The target is the Lrp/AsnC ligand binding domain-containing protein from Roseovarius.

Target sequence: MRCVFVNIRCRPGTTYTVAEKIALRELHSELYSTSGPFDLLLKLYIPEDEDVGKFINDGLLGIDGIERTETTLTFKAF

Starting antibody Fv, numbered sequentially along each chain: VH: EVQLQQSGTVLARPGASVKMSCEASGYTSTSSYDHWLKKRPGQGLEWIGTIADVYGVASYNQRFKGKAKLTAVTSTSTAYMELSSLTNEDSAVYYCTRLYFSGSDPKYYSYWGQGTTLTVSS VL: DIQMTQTTSSLSASLGDRVTISCRASQDVGFKVTWYQQKPDGTVKLLIYYSSVLQSGVPSRFSGSGSGTDYSLTISNLEQEDVANYFCQQNYLDSWTFGGGTKLEIK

The two are predicted to dock like this:
């Protein structure tokens, strides 16, 4: 399993609704609200042989309120 | 180890309501997602809905909106499903299940209750 | 609703055989396919999630594959304890649907 982090920018007023949708889809191992240029930080695990972009896009498909995402791949946990 | 214990067999009349429970014991996280499923003889499983107890939010299969109501009590680690306006079509075995990733460990967890049998007869 | 179809409702095989159980989705489900085993006593066990990831504690003779709309479960070196009903499930987006199941018997 590969660990990936996704920052999510939400349309004003939609952050909690987006978080609830993500939670009900069980996409994440951890989900946090954040300060700064993004509203949510999503930690998830992806199978090694999966297309990361497709996996994340499919996981978030149809959630109203997501404006943009930024994905951070990880290489090594210390 | 988590165990899901469901409430006992229910016999009910048409038009009544019934509330059944699913209690988690053993290791429990502060957040959980309880999924409810219906199984009738000769048919596949049907998903009724999911409740995220930390958020107090439920998502329903459209076919069960107005039929099923999902609630949860975090302090007792217990989820509930209430079925209303019962008919013979509601006679089934109902399962609760929890499927999730741990936040600190890339392990996927799968726990199933033993099922609650509901019989609706006139 | 996304339909999950298992066209084979029952399958008979011999000990040591390799069997493949198919599941077709009515649309692309993004690898969000899970395989379950239900024993005759009613006990349900998750075997494979994300189409191909083996659940912890499940024997390596079970494997899953597929993409898009076509998915399969393979059981190698069939054992007597594998007599069960096998069904697929999708949890793409906000809903779950299940295949009708394939009953495996040993002849």
């Amino acid at each position: 399993m590969r660990c990936v982090f996704v920052n999510i920018r939400c349309r004003p007023g939609t952050t909690y609704t987006v978080a609830e949708k993500i939670a009900l889809r069980e996409l994440h191992s951890e989900l946090y609200s954040t300060s700064g240029p993004f509203d949510l930080l999503l930690k998830l695990y992806i199978p090694e042989d999966e297309d990361v972009g497709k996996f994340i896009n499919d996981g978030l498909l149809g959630i109203d309120g997501i404006e943009r995402t930024e994905t951070t791949l990880t290489f090594k946990a210390f | 180890e988590v165990q899901l214990q469901q409430s006992g067999t229910v016999l009910a009349r048409p038009g009544a309501s019934v509330k059944m429970s699913c209690e988690a014991s053993g290791y429990t996280s502060t957040s959980s997602y309880d999924h409810w499923l219906k199984k009738r003889p000769g048919q596949g499983l049907e998903w009724i809905g999911t409740i995220a107890d930390v958020y107090g939010v439920a998502s329903y299969n459209q076919r069960f909106k107005g039929k099923a109501k999902l609630t949860a009590v975090t302090s007792t680690s217990t989820a509930y499903m209430e079925l209303s306006s019962l008919t013979n079509e509601d006679s089934a075995v109902y399962y609760c299940t929890r499927l999730y990733f741990s936040g600190s460990d890339p392990k996927y967890y799968s726990y199933w209750g033993q099922g609650t049998t509901l019989t609706v007869s006139s | 609703d996304i339909q999950m179809t298992q066209t084979t409702s029952s399958l008979s095989a011999s000990l040591g055989d390799r069997v493949t159980i198919s599941c077709r989705a009515s649309q692309d489900v993004g690898f969000k396919v899970t395989w379950y085993q239900q024993k005759p006593d009613g006990t349900v066990k998750l075997l494979i999630y994300y189409s191909s990831v083996l659940q912890s504690g499940v024997p390596s003779r079970f494997s899953g594959s597929g993409s898009g709309t076509d998915y399969s479960l393979t059981i190698s070196n069939l054992e007597q304890e594998d007599v069960a009903n096998y069904f697929c499930q999708q949890n793409y987006l906000d809903s779950w649907t299940f295949g009708g199941g394939t009953k495996l018997e040993i002849k």

Every structure and binding effect here is computed rather than measured.

## Variant 1

Which way does predicted binding move with heavy Phe101Tyr and Pro106Lys?

Result: Downward, so the starting antibody remains the working design. Heavy Pro106 rests on target Met1 and Tyr45, whereas the flexible lysine finds no lasting partner. Heavy residue 101 moves from Met1 to Tyr45, the binder shifts, and heavy His35 loses its hydrogen bond to target Glu26.

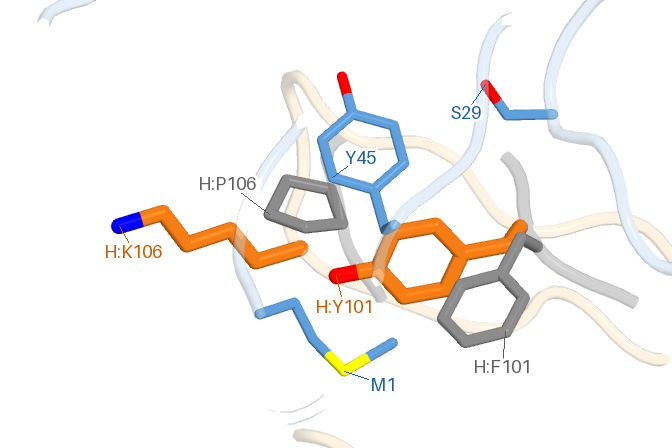
Heavy Phe101Tyr and Pro106Lys near target Met1, Ser29 and Tyr45, with old side chains gray, new ones orange and target residues blue. Dashes in these pictures mark polar contacts in a single prediction; only those that persist from model to model count as bonds in the text.

## Variant 2

Do light Asp28Leu, Tyr50Val and Ser52Gly improve predicted affinity?

Result: No, it drops sharply, and the complex cannot be modelled reliably. Leucine cannot reproduce light Asp28's salt bridge to target Lys54, and valine is probably too small to cover target Met1, Pro47 and Phe55 as light Tyr50 does. Either loss could contribute.

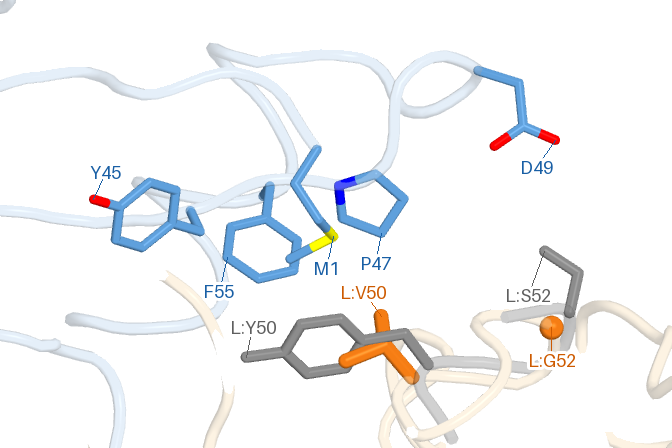
Light Tyr50Val and Ser52Gly with target Met1, Pro47, Asp49 and Phe55.

## Variant 3

Which is predicted to bind more tightly, the working design or the variant with light Lys32Val and Val53Phe?

Result: The working design. Light Val53 touches target Met1 and Pro47, but the larger phenylalanine keeps only Pro47. Light residue 32 makes little contact either way. The binder repositions and heavy Tyr33 and His35 lose contacts with target Glu26, which may outweigh those gained elsewhere.

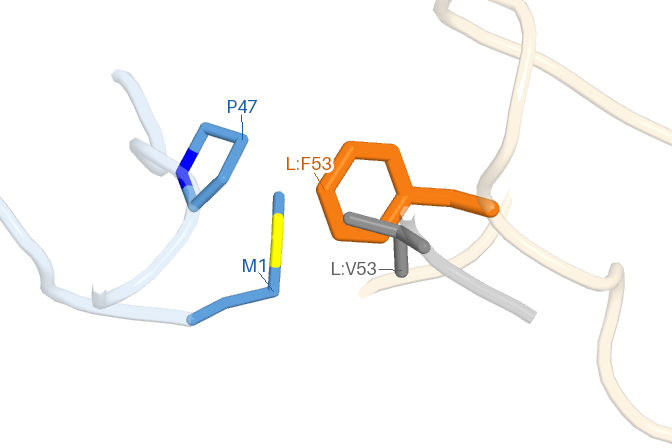
Light Val53Phe with target Met1 and Pro47.

## Variant 4

Which way does predicted binding move with heavy Phe101Ile, Gly103Pro and Pro106Gly?

Result: Upward, and all three changes enter the working design. In heavy CDR3, Ile101 trades target Met1 for Glu26 and Ser29. Heavy Pro103 keeps the backbone hydrogen bond to target Lys43 and adds contact with Glu30. Heavy Gly106 gives up most of its packing, while heavy Ser104 gains a backbone bond to target Tyr45. Relocating the rigid proline and flexible glycine may fit the loop better to the target's strands.

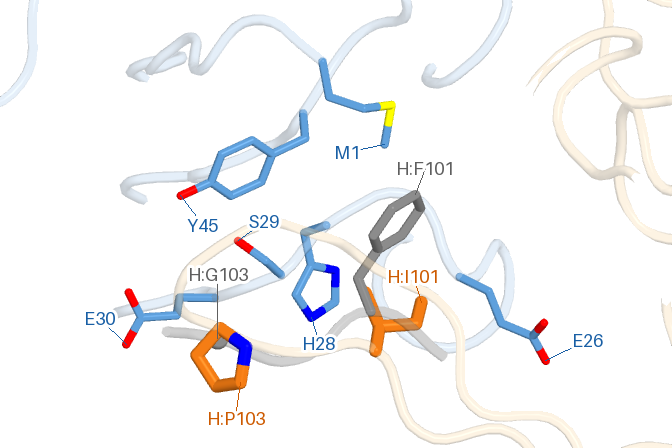
Heavy Gly103Pro and Phe101Ile with target Met1, Glu26, Ser29 and Glu30.

## Variant 5

Is affinity expected to improve with heavy Ala52Tyr and Gly106Thr?

Result: No, it falls steeply, and no dependable binding arrangement emerges. Heavy Ala52 only grazes target Leu24, as heavy Gly106 does Met1 and Tyr45. Larger residues may crowd these sites, or the loop may need glycine's backbone freedom.

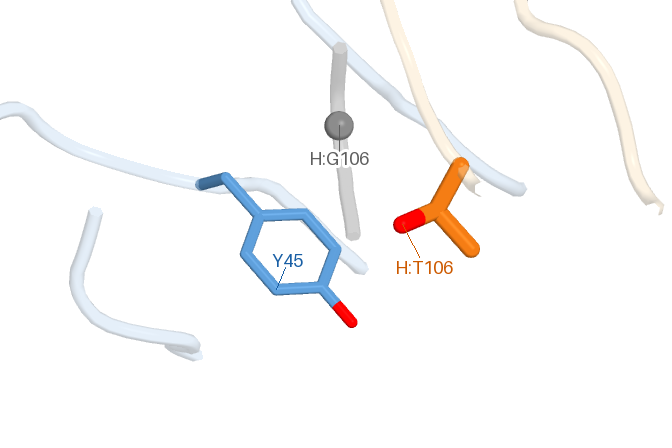
Heavy Gly106Thr near target Tyr45, with the variant laid onto the earlier design's pose.

## Variant 6

Compare heavy His35Arg, Ser59Met and Ser104Tyr with the working design: which has the tighter predicted binding?

Result: Neither; they look equivalent, and the changes are not kept. Heavy Arg35 replaces a hydrogen bond to target Glu26 with a salt bridge. Heavy Met59 still meets target Leu24, and heavy Tyr104 retains the backbone bond to target Tyr45. Each position keeps its partner, and the added charge pair brings no evident advantage in this combination.

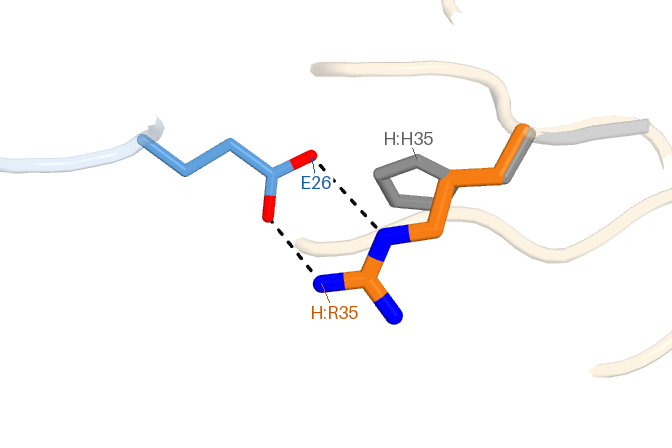
Heavy His35Arg with target Glu26.

## Variant 7

Where does modelled binding go with heavy Asp105Pro and Tyr108His?

Result: Far downward, with no trustworthy placement of the binder. Heavy Asp105 merely brushes target Met1 and Tyr45, and heavy Tyr108 hardly reaches target Glu26, so lost contacts explain little. Proline may force an unsuitable bend in the loop.

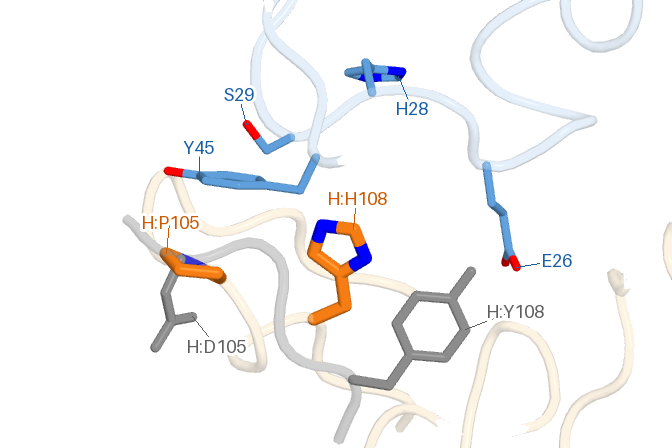
Heavy Asp105Pro and Tyr108His with target Glu26, His28, Ser29 and Tyr45.

## Variant 8

Do heavy Ser102Asp and Ser104Phe, with light Asp28Glu, improve predicted affinity?

Result: No, it holds steady, and the working design stays. Heavy Asp102 remains peripheral, and heavy Phe104 keeps the bond to target Tyr45, which uses the backbone. Light Glu28 preserves the salt bridge to target Lys54 but approaches the similarly charged target Asp58.

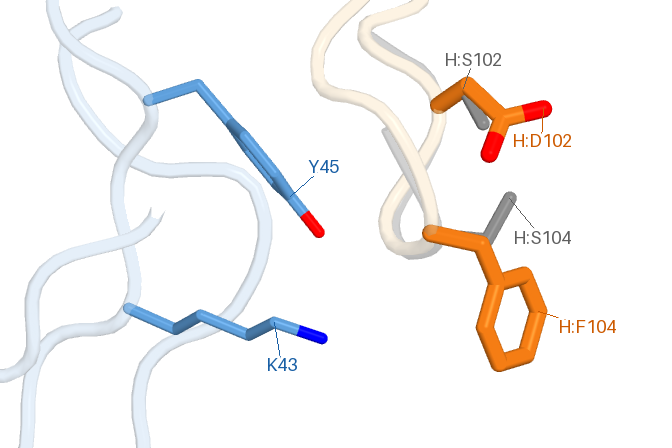
Heavy Ser104Phe and Ser102Asp with target Lys43 and Tyr45.

## Variant 9

Which is expected to bind more tightly, the variant with heavy Asp105Trp and light Leu93Glu or the working design?

Result: The working design, by a wide margin. The variant yields no reliable complex. Light Leu93 makes a hydrophobic contact with target Leu61, a poor partner for charged glutamate. Bulky tryptophan at heavy 105, previously a marginal contact, may also disturb the fit.

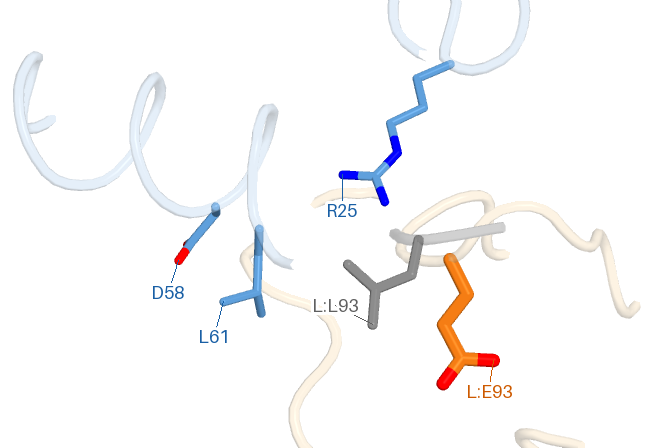
Light Leu93Glu with target Arg25, Asp58 and Leu61.

## Variant 10

Which way does predicted binding move with heavy Leu99Ile, Pro103Leu, Ser104Asn and Gly106Ser?

Result: Sharply downward. Heavy residues 103 and 104 lose their backbone bonds to target Lys43 and Tyr45, and heavy Ile99 retains little contact with target Glu26. New packing between heavy Ser106 and Tyr45 does not compensate. Removing the proline and glycine plausibly undoes the loop shape that aligns those bonds.

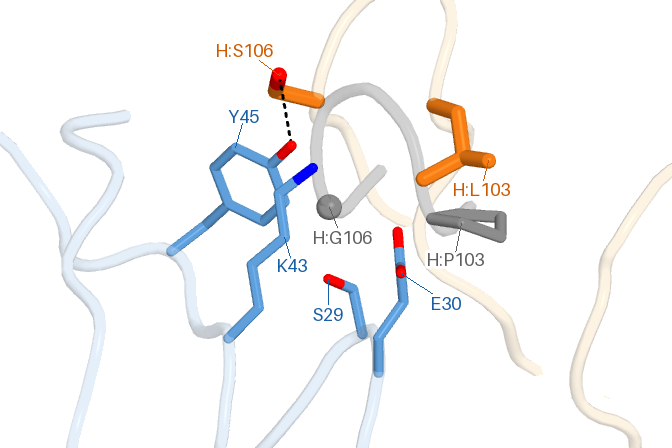
Heavy Pro103Leu and Gly106Ser with target Glu30, Lys43 and Tyr45.

## Variant 11

Does computed affinity improve with heavy Thr50His, Ala52Asn, Ser104Leu and Asp105Glu?

Result: No, it drops greatly. Heavy His50 settles against target Leu24, heavy Asn52 loses a faint contact there, and heavy Ile101 comes off target Glu26. Heavy residues 104 and 105 interact as before. These modest differences do not explain so large a decline.

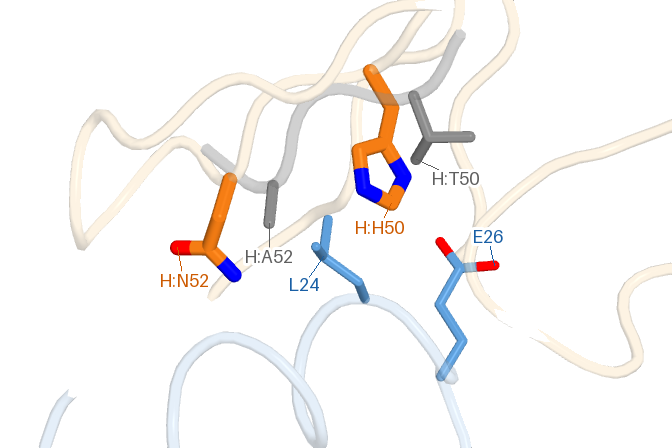
Heavy Thr50His and Ala52Asn with target Leu24 and Glu26.

## Variant 12

Compare heavy Tyr33Trp, Thr50Pro and Tyr108Thr plus light Asp94Val with the working design: which is predicted to bind more tightly?

Result: Neither, so nothing is carried forward. Heavy Trp33 keeps the hydrogen bond to target Ala23's backbone and lies against Glu26 and His28. Heavy residues 50 and 108 make little contact before or after. Light Val94 exchanges a salt bridge for packing with target Arg25. New heavy CDR1 contacts with target His28 and Ser29 may offset that loss.

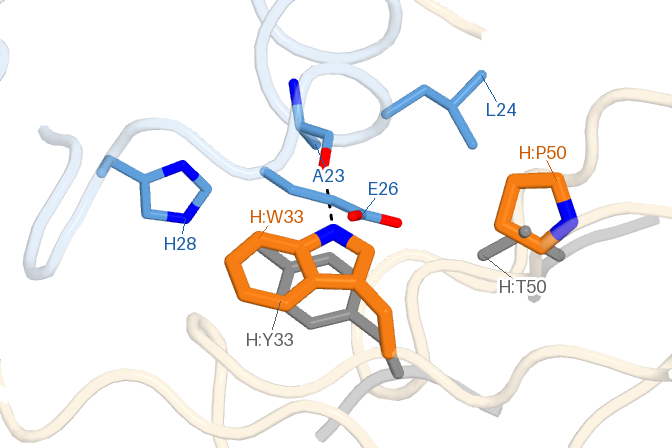
Heavy Tyr33Trp and Thr50Pro with target Ala23, Leu24, Glu26 and His28.

## Variant 13

Where does predicted binding go with heavy Ser104Glu and Asp105Thr?

Result: Nowhere; it stays about flat, and the working design is unchanged. Heavy Glu104 maintains the backbone bond to target Tyr45, while heavy Thr105 only skims that residue. Neither new side chain gains a firm partner.

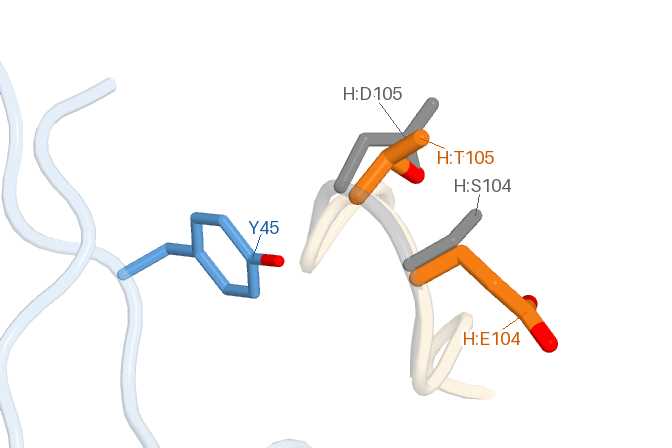
Heavy Ser104Glu and Asp105Thr with target Tyr45.

## Variant 14

Do heavy Tyr55Arg, Asp105Gly and Gly106Leu, with light Tyr49Leu, improve predicted affinity?

Result: No, it falls a long way. Heavy residue 55 moves from target Ala23 to Tyr16, while heavy Leu106 and light framework residue Leu49 make no lasting contact. The binder shifts, breaking the hydrogen bonds from heavy Tyr33 and His35 to target Ala23 and Glu26. As in variants 1 and 3, a disturbed Glu26 site accompanies the decline.

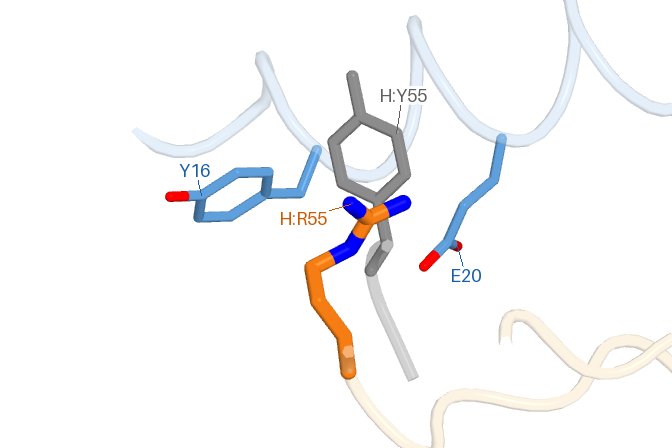
Heavy Tyr55Arg with target Tyr16 and Glu20, the old binder laid onto the new pose.

## Variant 15

Which has tighter modelled binding, the working design or the variant with heavy Ser102Asp, Ser104Glu and Asp105Thr plus light Val33Leu?

Result: Neither; they look alike, and the changes are dropped. The backbone bond from heavy 104 to target Tyr45 persists, heavy 102 and 105 stay at the margin, and light 33 has no stable target contact in either form.

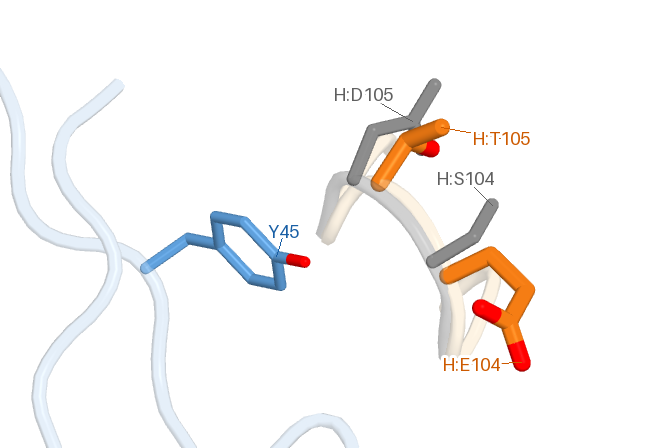
Heavy Ser104Glu and Asp105Thr beside target Tyr45.

## Variant 16

Which way does predicted binding move with heavy Asp105Thr and light Asn91Ser?

Result: Upward, and both join the working design. Heavy residue 105 still just grazes target Met1 and Tyr45, and light Ser91 loses a faint contact with target Glu26. The benefit may be indirect, since heavy Pro103 gains a backbone bond to target Ser29. Heavy Asp105Thr also appears in two neutral variants, so it cannot simply take the credit.

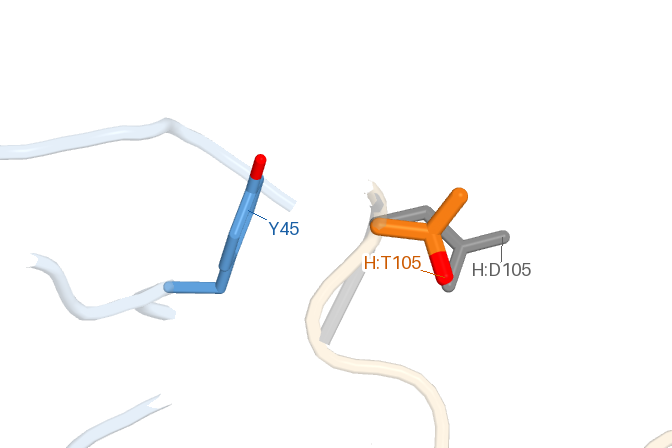
Heavy Asp105Thr with target Tyr45.

## Variant 17

Is affinity predicted to improve with heavy Ser31Glu and Leu99Ser plus light Val33Leu and Ser51Lys?

Result: Yes, and all four are carried forward. Heavy Glu31 packs against and hydrogen bonds to target His28, where serine had no steady partner. Heavy Ser99 replaces leucine's packing on target Glu26 with a hydrogen bond, and heavy Tyr108 adds another; hydroxyls suit this carboxylate.

Light Lys51 turns a glancing contact with target Glu50 into a salt bridge, while light Leu33 remains out of contact. Light Asp94 gains a bridge to target Lys21 as light Asp28 loses its bridge to target Lys54. Better polar pairing probably explains the gain, though no change is isolated.

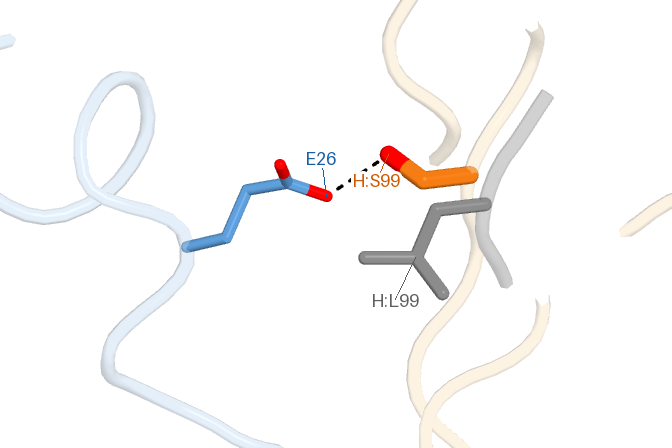
Heavy Leu99Ser with target Glu26.

## Variant 18

Compare heavy Ser59Thr plus light Phe31Met and Ser52Phe with the working design: which is expected to bind more tightly?

Result: Neither, and the working design stands. Heavy Thr59 still meets target Leu24. Light Phe31, by now against target Phe55, Asp58 and Gly59, gives way to a methionine touching Glu50 and Phe55. Light Phe52 adds packing with target Pro47 and Glu50. The salt bridge to target Lys54 returns and the one to Lys21 disappears, so gains and losses may cancel.

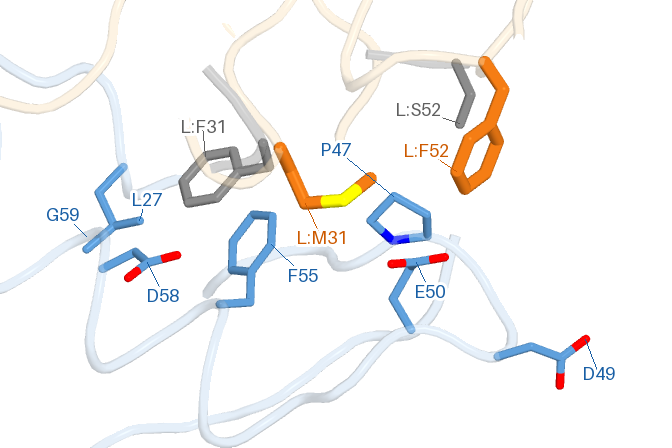
Light Phe31Met and Ser52Phe with target Pro47, Glu50, Phe55, Asp58 and Gly59.

## The resulting design

Variant 17 is the best overall, with far better predicted binding than the start. It carries heavy Ser31Glu, Leu99Ser, Phe101Ile, Gly103Pro, Asp105Thr and Pro106Gly, and light Val33Leu, Ser51Lys and Asn91Ser.

Final sequence: VH: EVQLQQSGTVLARPGASVKMSCEASGYTSTESYDHWLKKRPGQGLEWIGTIADVYGVASYNQRFKGKAKLTAVTSTSTAYMELSSLTNEDSAVYYCTRSYISPSTGKYYSYWGQGTTLTVSS VL: DIQMTQTTSSLSASLGDRVTISCRASQDVGFKLTWYQQKPDGTVKLLIYYKSVLQSGVPSRFSGSGSGTDYSLTISNLEQEDVANYFCQQSYLDSWTFGGGTKLEIK

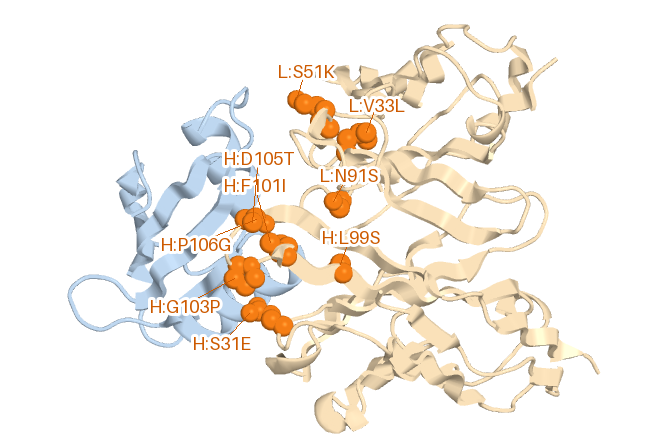
The whole final complex, with the target pale blue, the binder pale orange and side chains that differ from the start as orange spheres.

## What does this target want from a binder?

The predictions favor hydrogen bond donors around target Glu26, supplied by heavy His35, Ser99 and Tyr108, with an aromatic at heavy 33 and isoleucine at heavy 101 packing alongside. They also favor a heavy CDR3 with Pro103 and Gly106 that makes backbone bonds to target Lys43 and Tyr45. Heavy 104 tolerates several side chains.

On the light chain, the favored design sets hydrophobic Phe31, Tyr50, Val53 and Leu93 against the surface formed by target Met1, Pro47, Phe55 and Leu61. Polar partners complete the fit: heavy Glu31 for target His28, light Lys51 for target Glu50, and light Asp94, which appears replaceable, for target Lys21 and Arg25.

The predictions disfavor combinations that replace heavy Gly106, enlarge heavy Ala52, shrink light Tyr50, put a charge at light 93 or pull heavy Tyr33 and His35 off target Glu26. Because every variant combines changes, these preferences are inferences from the overall pattern.